# Fitting a minibinder to an SMI1/KNR4 family protein

How does a small helical protein grip a surface where oily side chains lie among acidic and polar groups? Covering the oily parts is generally favorable, but polar groups that lose their water need new partners. That is the problem at this site on an SMI1/KNR4 family protein from Streptosporangiaceae.

Target sequence: MAHEDLVAHYQRLLDVAQFLETGLSWTAVQPLVEPMGIEDVAASVAGPGFGIEESEVEGDGVFIDESGPSIMLLDLEGGLFSHYEPSRLERLSAGARVWHLEWNVNGNGALAYAADGRLRLVMPDLRPADVYGPDPHALDHLLRRLPEPSARLSHARAMSLVEVDSGAYLDLDWLDSPQCRVVFPGEE

Starting binder, 63 residues: SRKHDEGNYRFAKARLAKAKRDKAEVLAHGPFRSPEERERTREPKEGEIAGEREFLIRRARAL

In silico complex, binder last:
Amino acid sequence: MAHEDLVAHYQRLLDVAQFLETGLSWTAVQPLVEPMGIEDVAASVAGPGFGIEESEVEGDGVFIDESGPSIMLLDLEGGLFSHYEPSRLERLSAGARVWHLEWNVNGNGALAYAADGRLRLVMPDLRPADVYGPDPHALDHLLRRLPEPSARLSHARAMSLVEVDSGAYLDLDWLDSPQCRVVFPGEE
Amino acid sequence: SRKHDEGNYRFAKARLAKAKRDKAEVLAHGPFRSPEERERTREPKEGEIAGEREFLIRRARAL
């Protein structure tokens, strides 16, 4: 799929599932060393005693699935991951590459990338020119493909870059189907 | 579609309620050293509530 077709895909997604346009927390985990499944990722983010339940994708759940070569999480509750307090992202990245994309209703957001147990890069406000971190060039292979290298990324383009690099993807059929919900200990 | 419009509306209601709870929680549990510190904490939360209210209004009108 040509990259601009992928941006159009995500624009259509956000035009229909508008609750994602006003708030997103989407994380992709691509294992590099040992295979990882849904349960491995859920254990890492929720701790021992987690559960997995089938649920419609609605409300405030944390949803998890295999997606291409990755395990992805869609956090509709908010607060599971943060580039400001990145310990969960870093823990997941010990044997994996991890991408985290977030924004709120006011458009405050970021793209974060972690690998080798460390947060490597943050693109604050989705502005490629403002990228920072210990490995600020880690995503240059994606960023040099941009038509306007200094412009803030649209939400759809940011999602397309996550798919291009992680292989994880979202579509309306997925959102419209029951998915695995992570049950955190103490949330019965 | 109508299914998606109804879903967006339900989510908008839940999101606004959560934004209000978050503001209340932060203000209840934050010891503040000055009125200025309280305002710096309160103002961003009010902005989030305003944004979620606008989203809810738009979704209600779409039904």
């Amino acid at each position: 799929m040509a990259h601009e077709d992928l941006v159009a895909h995500y624009q259509r997604l956000l035009d229909v599932a508008q609750f994602l346009e006003t708030g997103l927390s989407w994380t992709a985990v691509q294992p590099l060393v040992e295979p990882m499944g849904i349960e491995d990722v859920a254990a890492s983010v929720a701790g021992p005693g987690f559960g997995i339940e089938e649920s419609e994708v609605e409300g405030d759940g944390v949803f998890i699935d295999e997606s291409g070569p990755s395990i992805m999480l869609l956090d509709l509750e908010g607060g599971l991951f943060s580039h400001y307090e990145p310990s969960r992202l870093e823990r997941l990245s010990a044997g994996a590459r991890v991408w985290h994309l977030e924004w709120n209703v006011n458009g405050n957001g970021a793209l974060a990338y972690a690998a080798d147990g460390r947060l490597r890069l943050v693109m604050p406000d989705l502005r490629p020119a403002d990228v920072y971190g210990p490995d600020p060039h880690a995503l240059d292979h994606l960023l040099r493909r941009l038509p306007e290298p200094s412009a803030r990324l649209s939400h759809a383009r940011a999602m397309s870059l996550v798919e291009v690099d992680s292989g994880a993807y979202l579509d309306l059929d997925w959102l419209d189907s029951p998915q695995c919900r992570v049950v955190f200990p103490g949330e019965e | 579609s109508r299914k998606h419009d109804e879903g967006n509306y339900r989510f908008a209601k839940a999101r606004l309620a959560k934004a209000k709870r978050d503001k209340a929680e932060v203000l209840a549990h934050g010891p503040f050293r000055s009125p200025e510190e309280r305002e710096r904490t309160r103002e961003p939360k009010e902005g989030e509530i305003a944004g979620e209210r606008e989203f809810l209004i738009r979704r209600a009108r779409a039904l």

All structures and binding effects described here are computed predictions, not measurements. Each variant is made from the current lead, initially the starting binder, and compared with it.

## 1. His4Arg

What happens when arginine replaces His4 in the binder's first helix? Predicted affinity decreases sharply. Histidine rests against target Val16 and hydrogen-bonds to target Asp176. Arginine might seem a natural partner for that acid, but the variant cannot be placed reliably, so His4 stays.

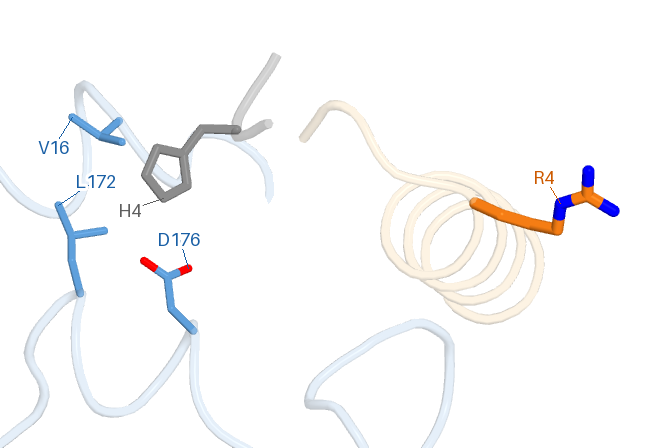
His4Arg overlaid on the lead's pose, with the old side chain gray, the new one orange, and target Val16, Leu172 and Asp176 blue. Only one of the repeated predictions is pictured each time, with dashes for its possible hydrogen bonds; the text counts only contacts that most of the models share.

## 2. Asn8Met

Can methionine stand in for Asn8, one turn along? Predicted binding is much weaker, with no dependable pose. Asparagine hydrogen-bonds to the target backbone at Val16, Gln18 and Phe19, and methionine lacks the amide that presumably secures this spot.

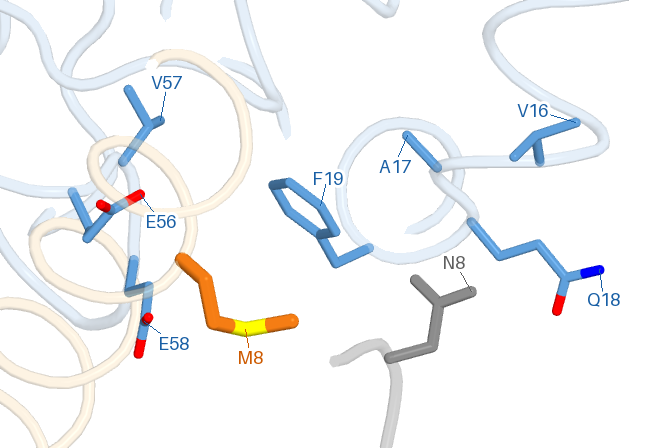
Asn8Met overlaid on the lead's pose, near target Val16, Gln18 and Phe19.

## 3. Gly7Arg

And arginine in place of the neighboring Gly7? Predicted affinity increases greatly, making this the current lead. Glycine has no steady contact, whereas arginine lies against target Phe19, Glu58 and Leu175, hydrogen-bonds to the Leu175 backbone and forms a salt bridge with Asp176. Its hydrocarbon stem and charged tip appear to suit this mixed surface. Binder His4 also gains contact with target Leu172, and binder Arg10 pairs with target Glu58.

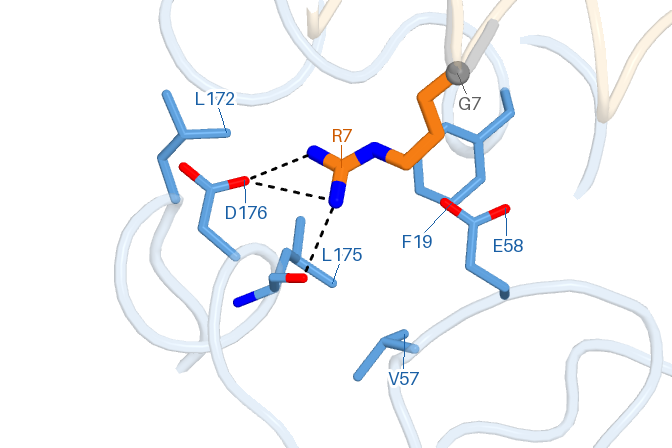
Gly7Arg among target Phe19, Glu58, Leu175 and Asp176.

## 4. Arg10Tyr

Would tyrosine serve in place of binder Arg10? It comes out far behind in the prediction. No trustworthy pose emerges, but a neutral ring cannot form arginine's salt bridge with target Glu58, a plausible cause.

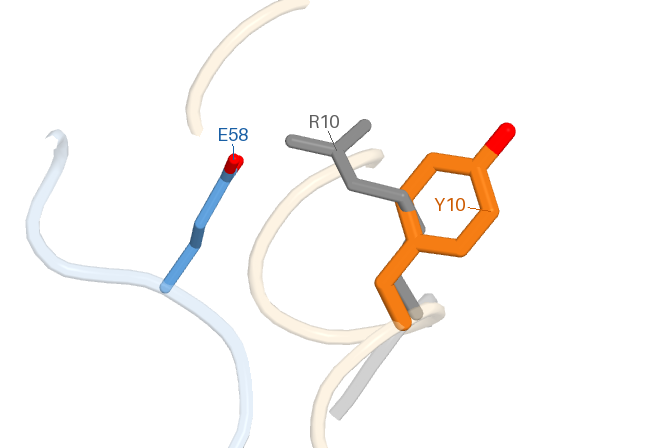
Arg10Tyr beside target Glu58.

## 5. Arg15Ala

What if Arg15, farther along the first helix, shrinks to alanine? The replacement is predicted to be very damaging and leaves the binder's placement uncertain. A methyl group cannot supply arginine's hydrogen bonds to target Thr22 and the backbone of target Phe19 and Gly23.

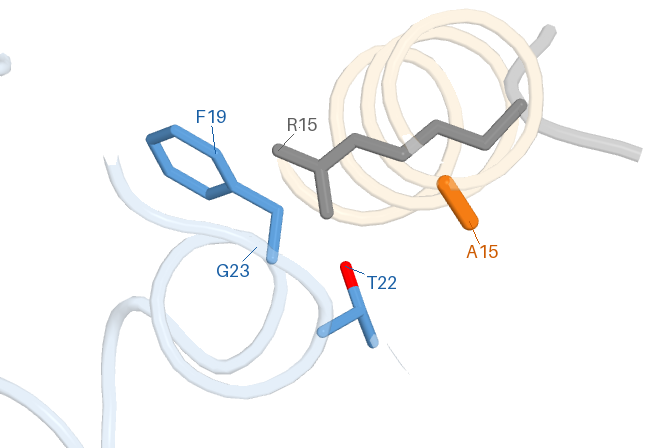
Arg15Ala near target Phe19, Thr22 and Gly23.

## 6. Arg59Val

How does valine fare in place of Arg59, in the second helix? Predicted binding is stronger, and the variant becomes the current lead. Arginine's hydrogen bond to target Gln18 gives way to a glancing contact, and binder Arg15 loses its bond to target Gly23. These losses do not explain the gain.

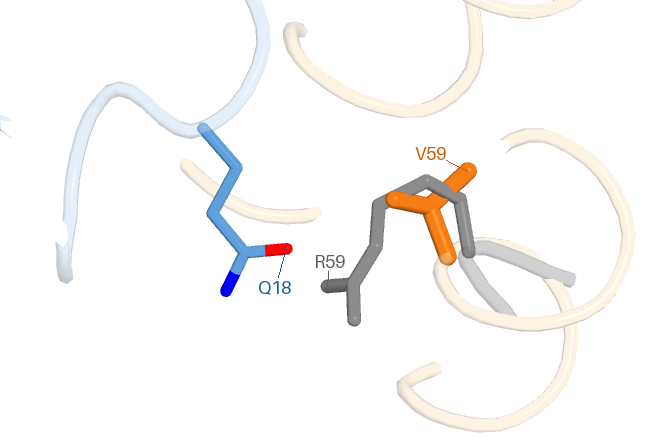
Arg59Val beside target Gln18.

## 7. Asn8Ser

Could serine, small and polar, do the work of binder Asn8? Predicted affinity decreases steeply. Serine bonds to the target backbone at Gln18 but misses Val16 and Phe19, and several neighboring contacts lapse. Together with methionine, this suggests that both the reach and the chemistry of the amide matter.

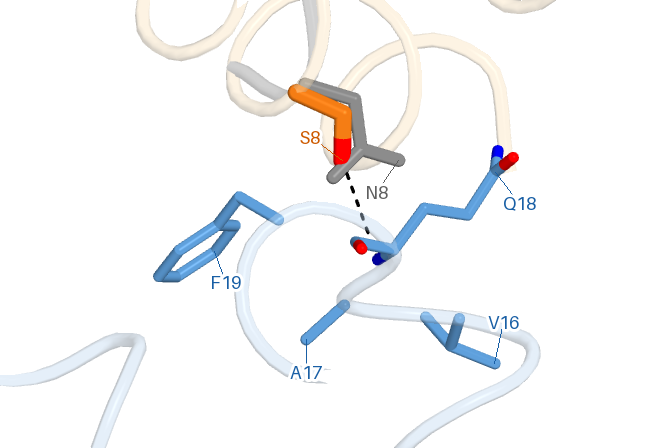
Asn8Ser with target Val16, Ala17, Gln18 and Phe19.

## 8. Phe11Trp

What does tryptophan do in place of the first helix's Phe11? Predicted binding is far weaker. Phenylalanine nestles among target Phe19, Glu58, Gly59 and Leu76. Tryptophan keeps all but Glu58 and adds a hydrogen bond to target Thr22, yet binder Arg15 loses its hold on target Phe19. The larger ring may crowd its neighbor.

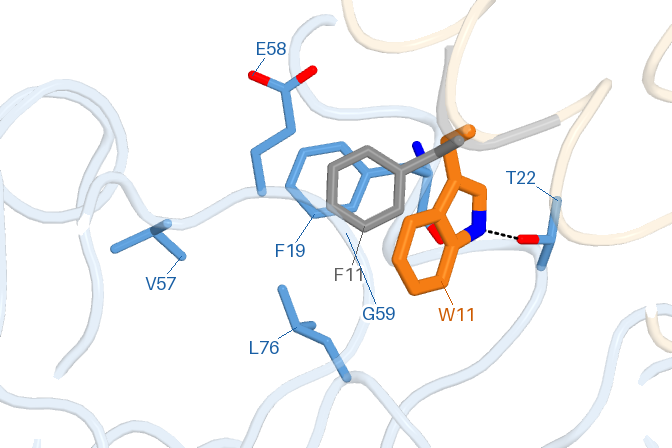
Phe11Trp among target Phe19, Thr22, Glu58, Gly59 and Leu76.

## 9. Arg58His

Does it matter if the second helix's Arg58 becomes histidine? The replacement is predicted to be tolerated, with no clear change, and is not kept. Arginine only grazes target Gln18 and Thr22. Histidine hydrogen-bonds to Gln18, while binder His4 loses contact with target Leu172, perhaps an even trade.

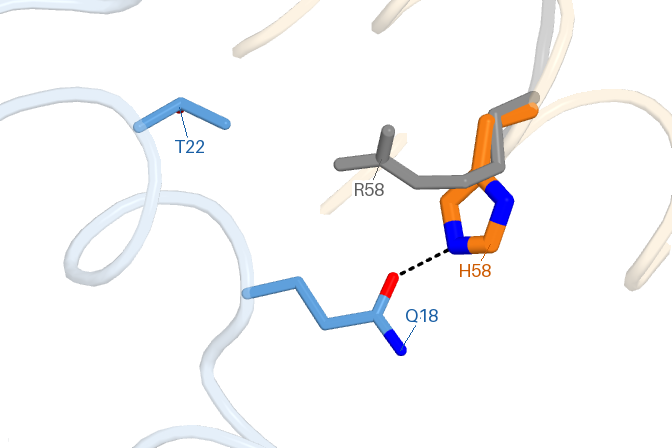
Arg58His near target Gln18 and Thr22.

## 10. Lys18Arg

Are lysine and arginine interchangeable at position 18 of the first helix? Arginine comes out behind in the prediction. It turns a marginal contact with target Glu77 into a hydrogen bond to that residue's backbone. Meanwhile, target Asn106 switches its backbone partner from binder Gly47 to Glu46, possibly reflecting a less favorable seating.

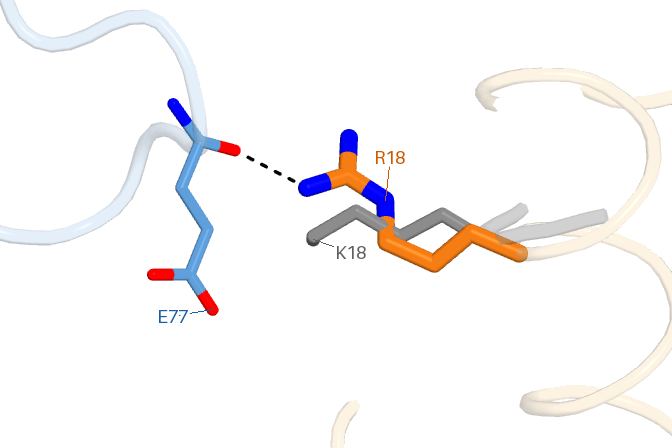
Lys18Arg beside target Glu77.

## 11. Arg15Gln

Can glutamine, which also donates hydrogen bonds, replace binder Arg15? Predicted binding is much weaker, and the pose is unresolved. In the current lead, arginine lies against target Phe19 and bonds to its backbone and to target Thr22. Glutamine may lack the necessary length or charge.

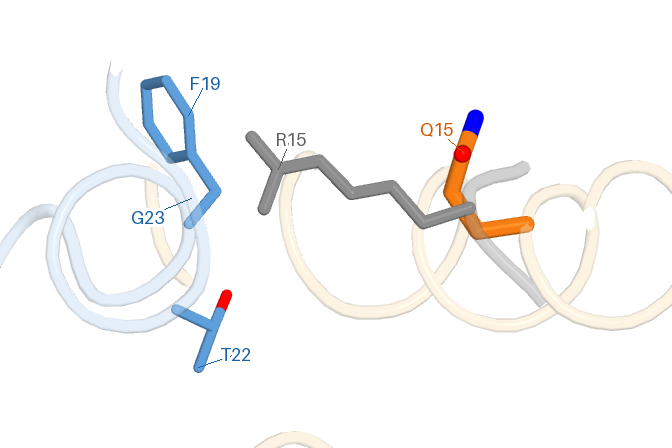
Arg15Gln overlaid on the lead's pose, near target Phe19, Thr22 and Gly23.

## 12. Arg7His

What about histidine for binder Arg7? Predicted affinity decreases greatly. The ring still meets target Phe19, but the bond to the target's Leu175 backbone and the salt bridge with its Asp176 disappear. Shorter and mostly neutral, histidine seems unable to span this patch.

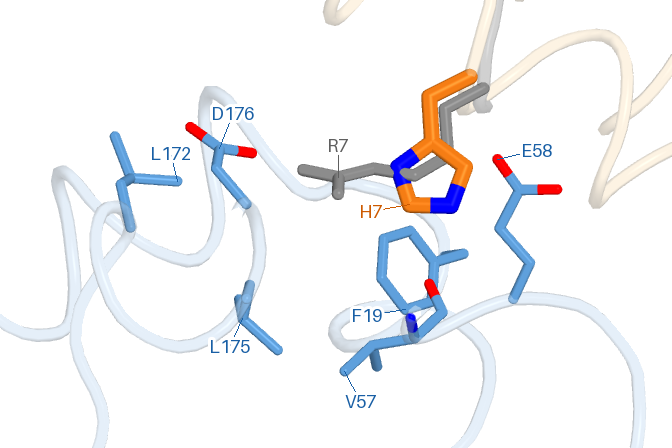
Arg7His with target Phe19, Glu58, Leu175 and Asp176.

## 13. Arg7Tyr

How does the longer tyrosine fare there? It is predicted to be severely damaging. Tyrosine gives up arginine's contacts and merely brushes target Glu56. New salt bridges, from binder Glu39 to target Arg88 and binder Arg40 to target Glu77, apparently cannot compensate.

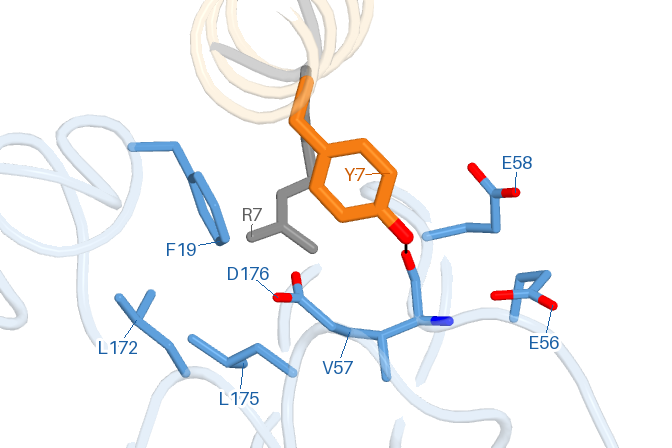
Arg7Tyr with target Phe19, Glu56, Leu175 and Asp176.

## 14. His4Ile

Binder His4 touches the oily target residues Val16 and Leu172, so would isoleucine suit? The variant comes out far behind in the prediction. It keeps Val16 but loses Leu172 and the hydrogen bond to target Asp176, while other contacts rearrange. Since arginine also fares badly, histidine's shape probably matters along with its polarity.

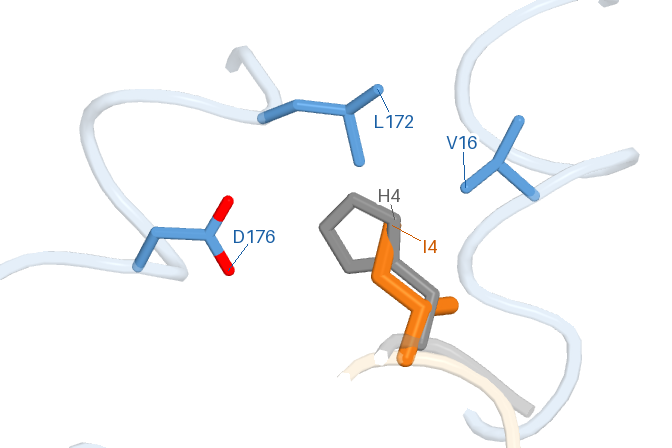
His4Ile near target Val16, Leu172 and Asp176.

## 15. Arg15Val

Might hydrophobic valine replace binder Arg15 beside target Phe19? Predicted binding is far weaker, with no reliable placement. Alanine, glutamine and valine all lack arginine's long reach and charged tip, the likeliest shared explanation.

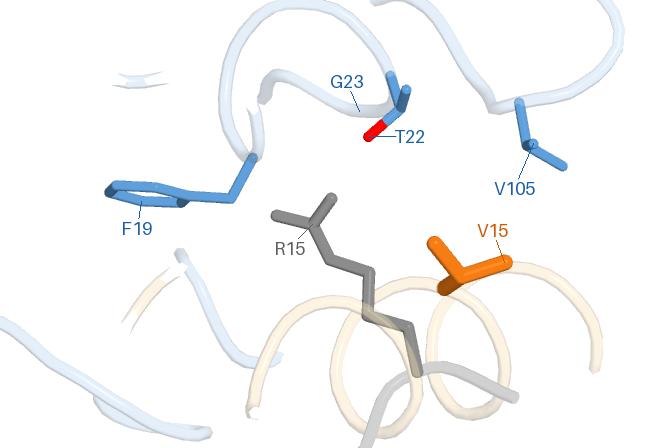
Arg15Val with target Phe19, Thr22, Gly23 and Val105.

## 16. Gly47Gln

What changes when Gly47, in the second helix, becomes glutamine? Predicted affinity is about the same, and glycine stays. Both hydrogen-bond to target Asn106 through their own backbone, which probably explains why the side chain matters little.

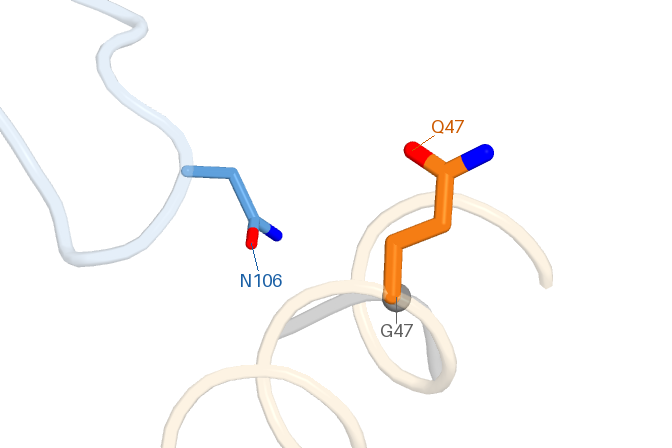
Gly47Gln beside target Asn106.

## 17. Glu52Asp

Suppose Glu52, on the same helix, is shortened to aspartate? Predicted affinity decreases. Glutamate rests against target Val105, which aspartate scarcely reaches, and binder Arg15 stops packing against target Phe19. With charge unchanged, length appears to make the difference.

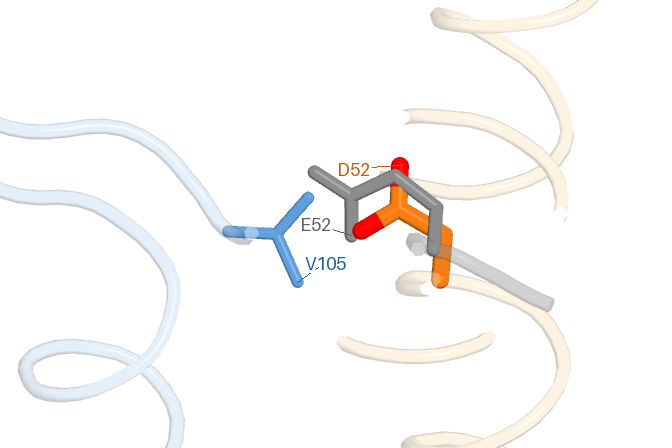
Glu52Asp beside target Val105.

## 18. Pro44Phe

What does phenylalanine do in place of the second helix's Pro44? It is predicted to be advantageous and is kept. Proline has no lasting target contact, whereas the ring settles against target Asn108. Binder Glu48 gains a hydrogen bond to target Asn104, although binder His4 loses target Leu172. The broader contact along the second helix may account for the gain.

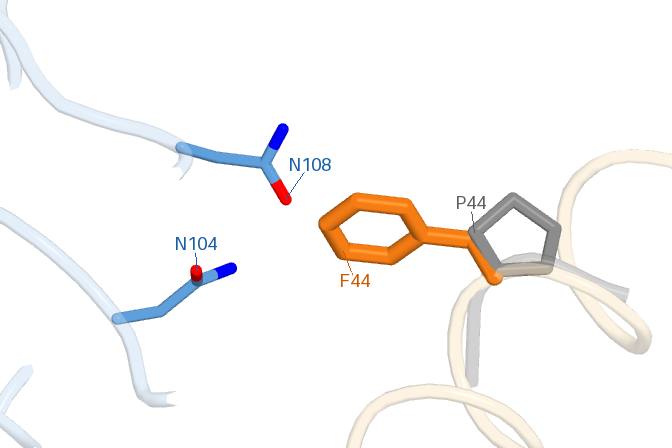
Pro44Phe near target Asn104 and Asn108.

## What this target wants

The best design combines Gly7Arg/Pro44Phe/Arg59Val. Its interface is confidently modelled, and its predicted binding is far stronger than the starting binder's.

Final sequence: SRKHDERNYRFAKARLAKAKRDKAEVLAHGPFRSPEERERTREFKEGEIAGEREFLIRVARAL

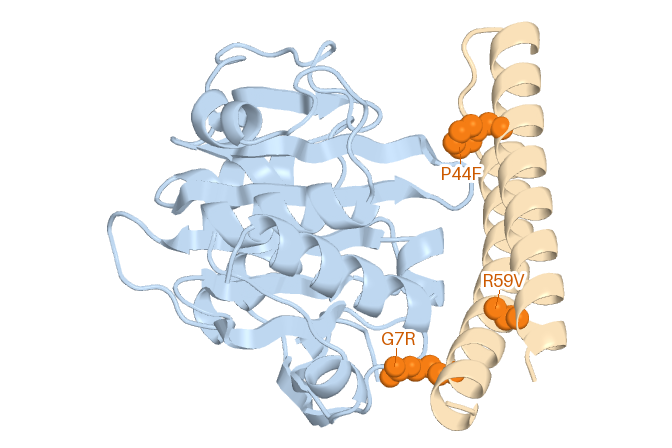
The whole final complex, with the target pale blue, the binder pale orange and the side chains of Gly7Arg/Pro44Phe/Arg59Val as orange spheres.

The predictions favor a first helix that surrounds target Phe19 while satisfying nearby acids and backbone groups. On the binder, that means long, positive arginines at 7 and 10 for target Asp176 and Glu58, respectively, and another at 15 to reach the target backbone. It also means histidine at 4 for packing and hydrogen bonding, asparagine's amide at 8, and a ring of phenylalanine's size at 11. Lysine is preferred to arginine at 18.

On the second helix, they favor phenylalanine at 44, glutamate's length at 52, and valine over arginine at 59. Binder Phe55 covers target Gln18, Phe19 and Thr22, though no variant tests it. Binder positions 47 and 58 tolerate the replacements tried.

The predictions argue against shortening the first helix's arginines, exchanging its hydrogen-bonding side chains for oily ones, or enlarging its central ring. An added hydrogen bond is no promise of stronger predicted binding, because contacts elsewhere can be lost in the exchange.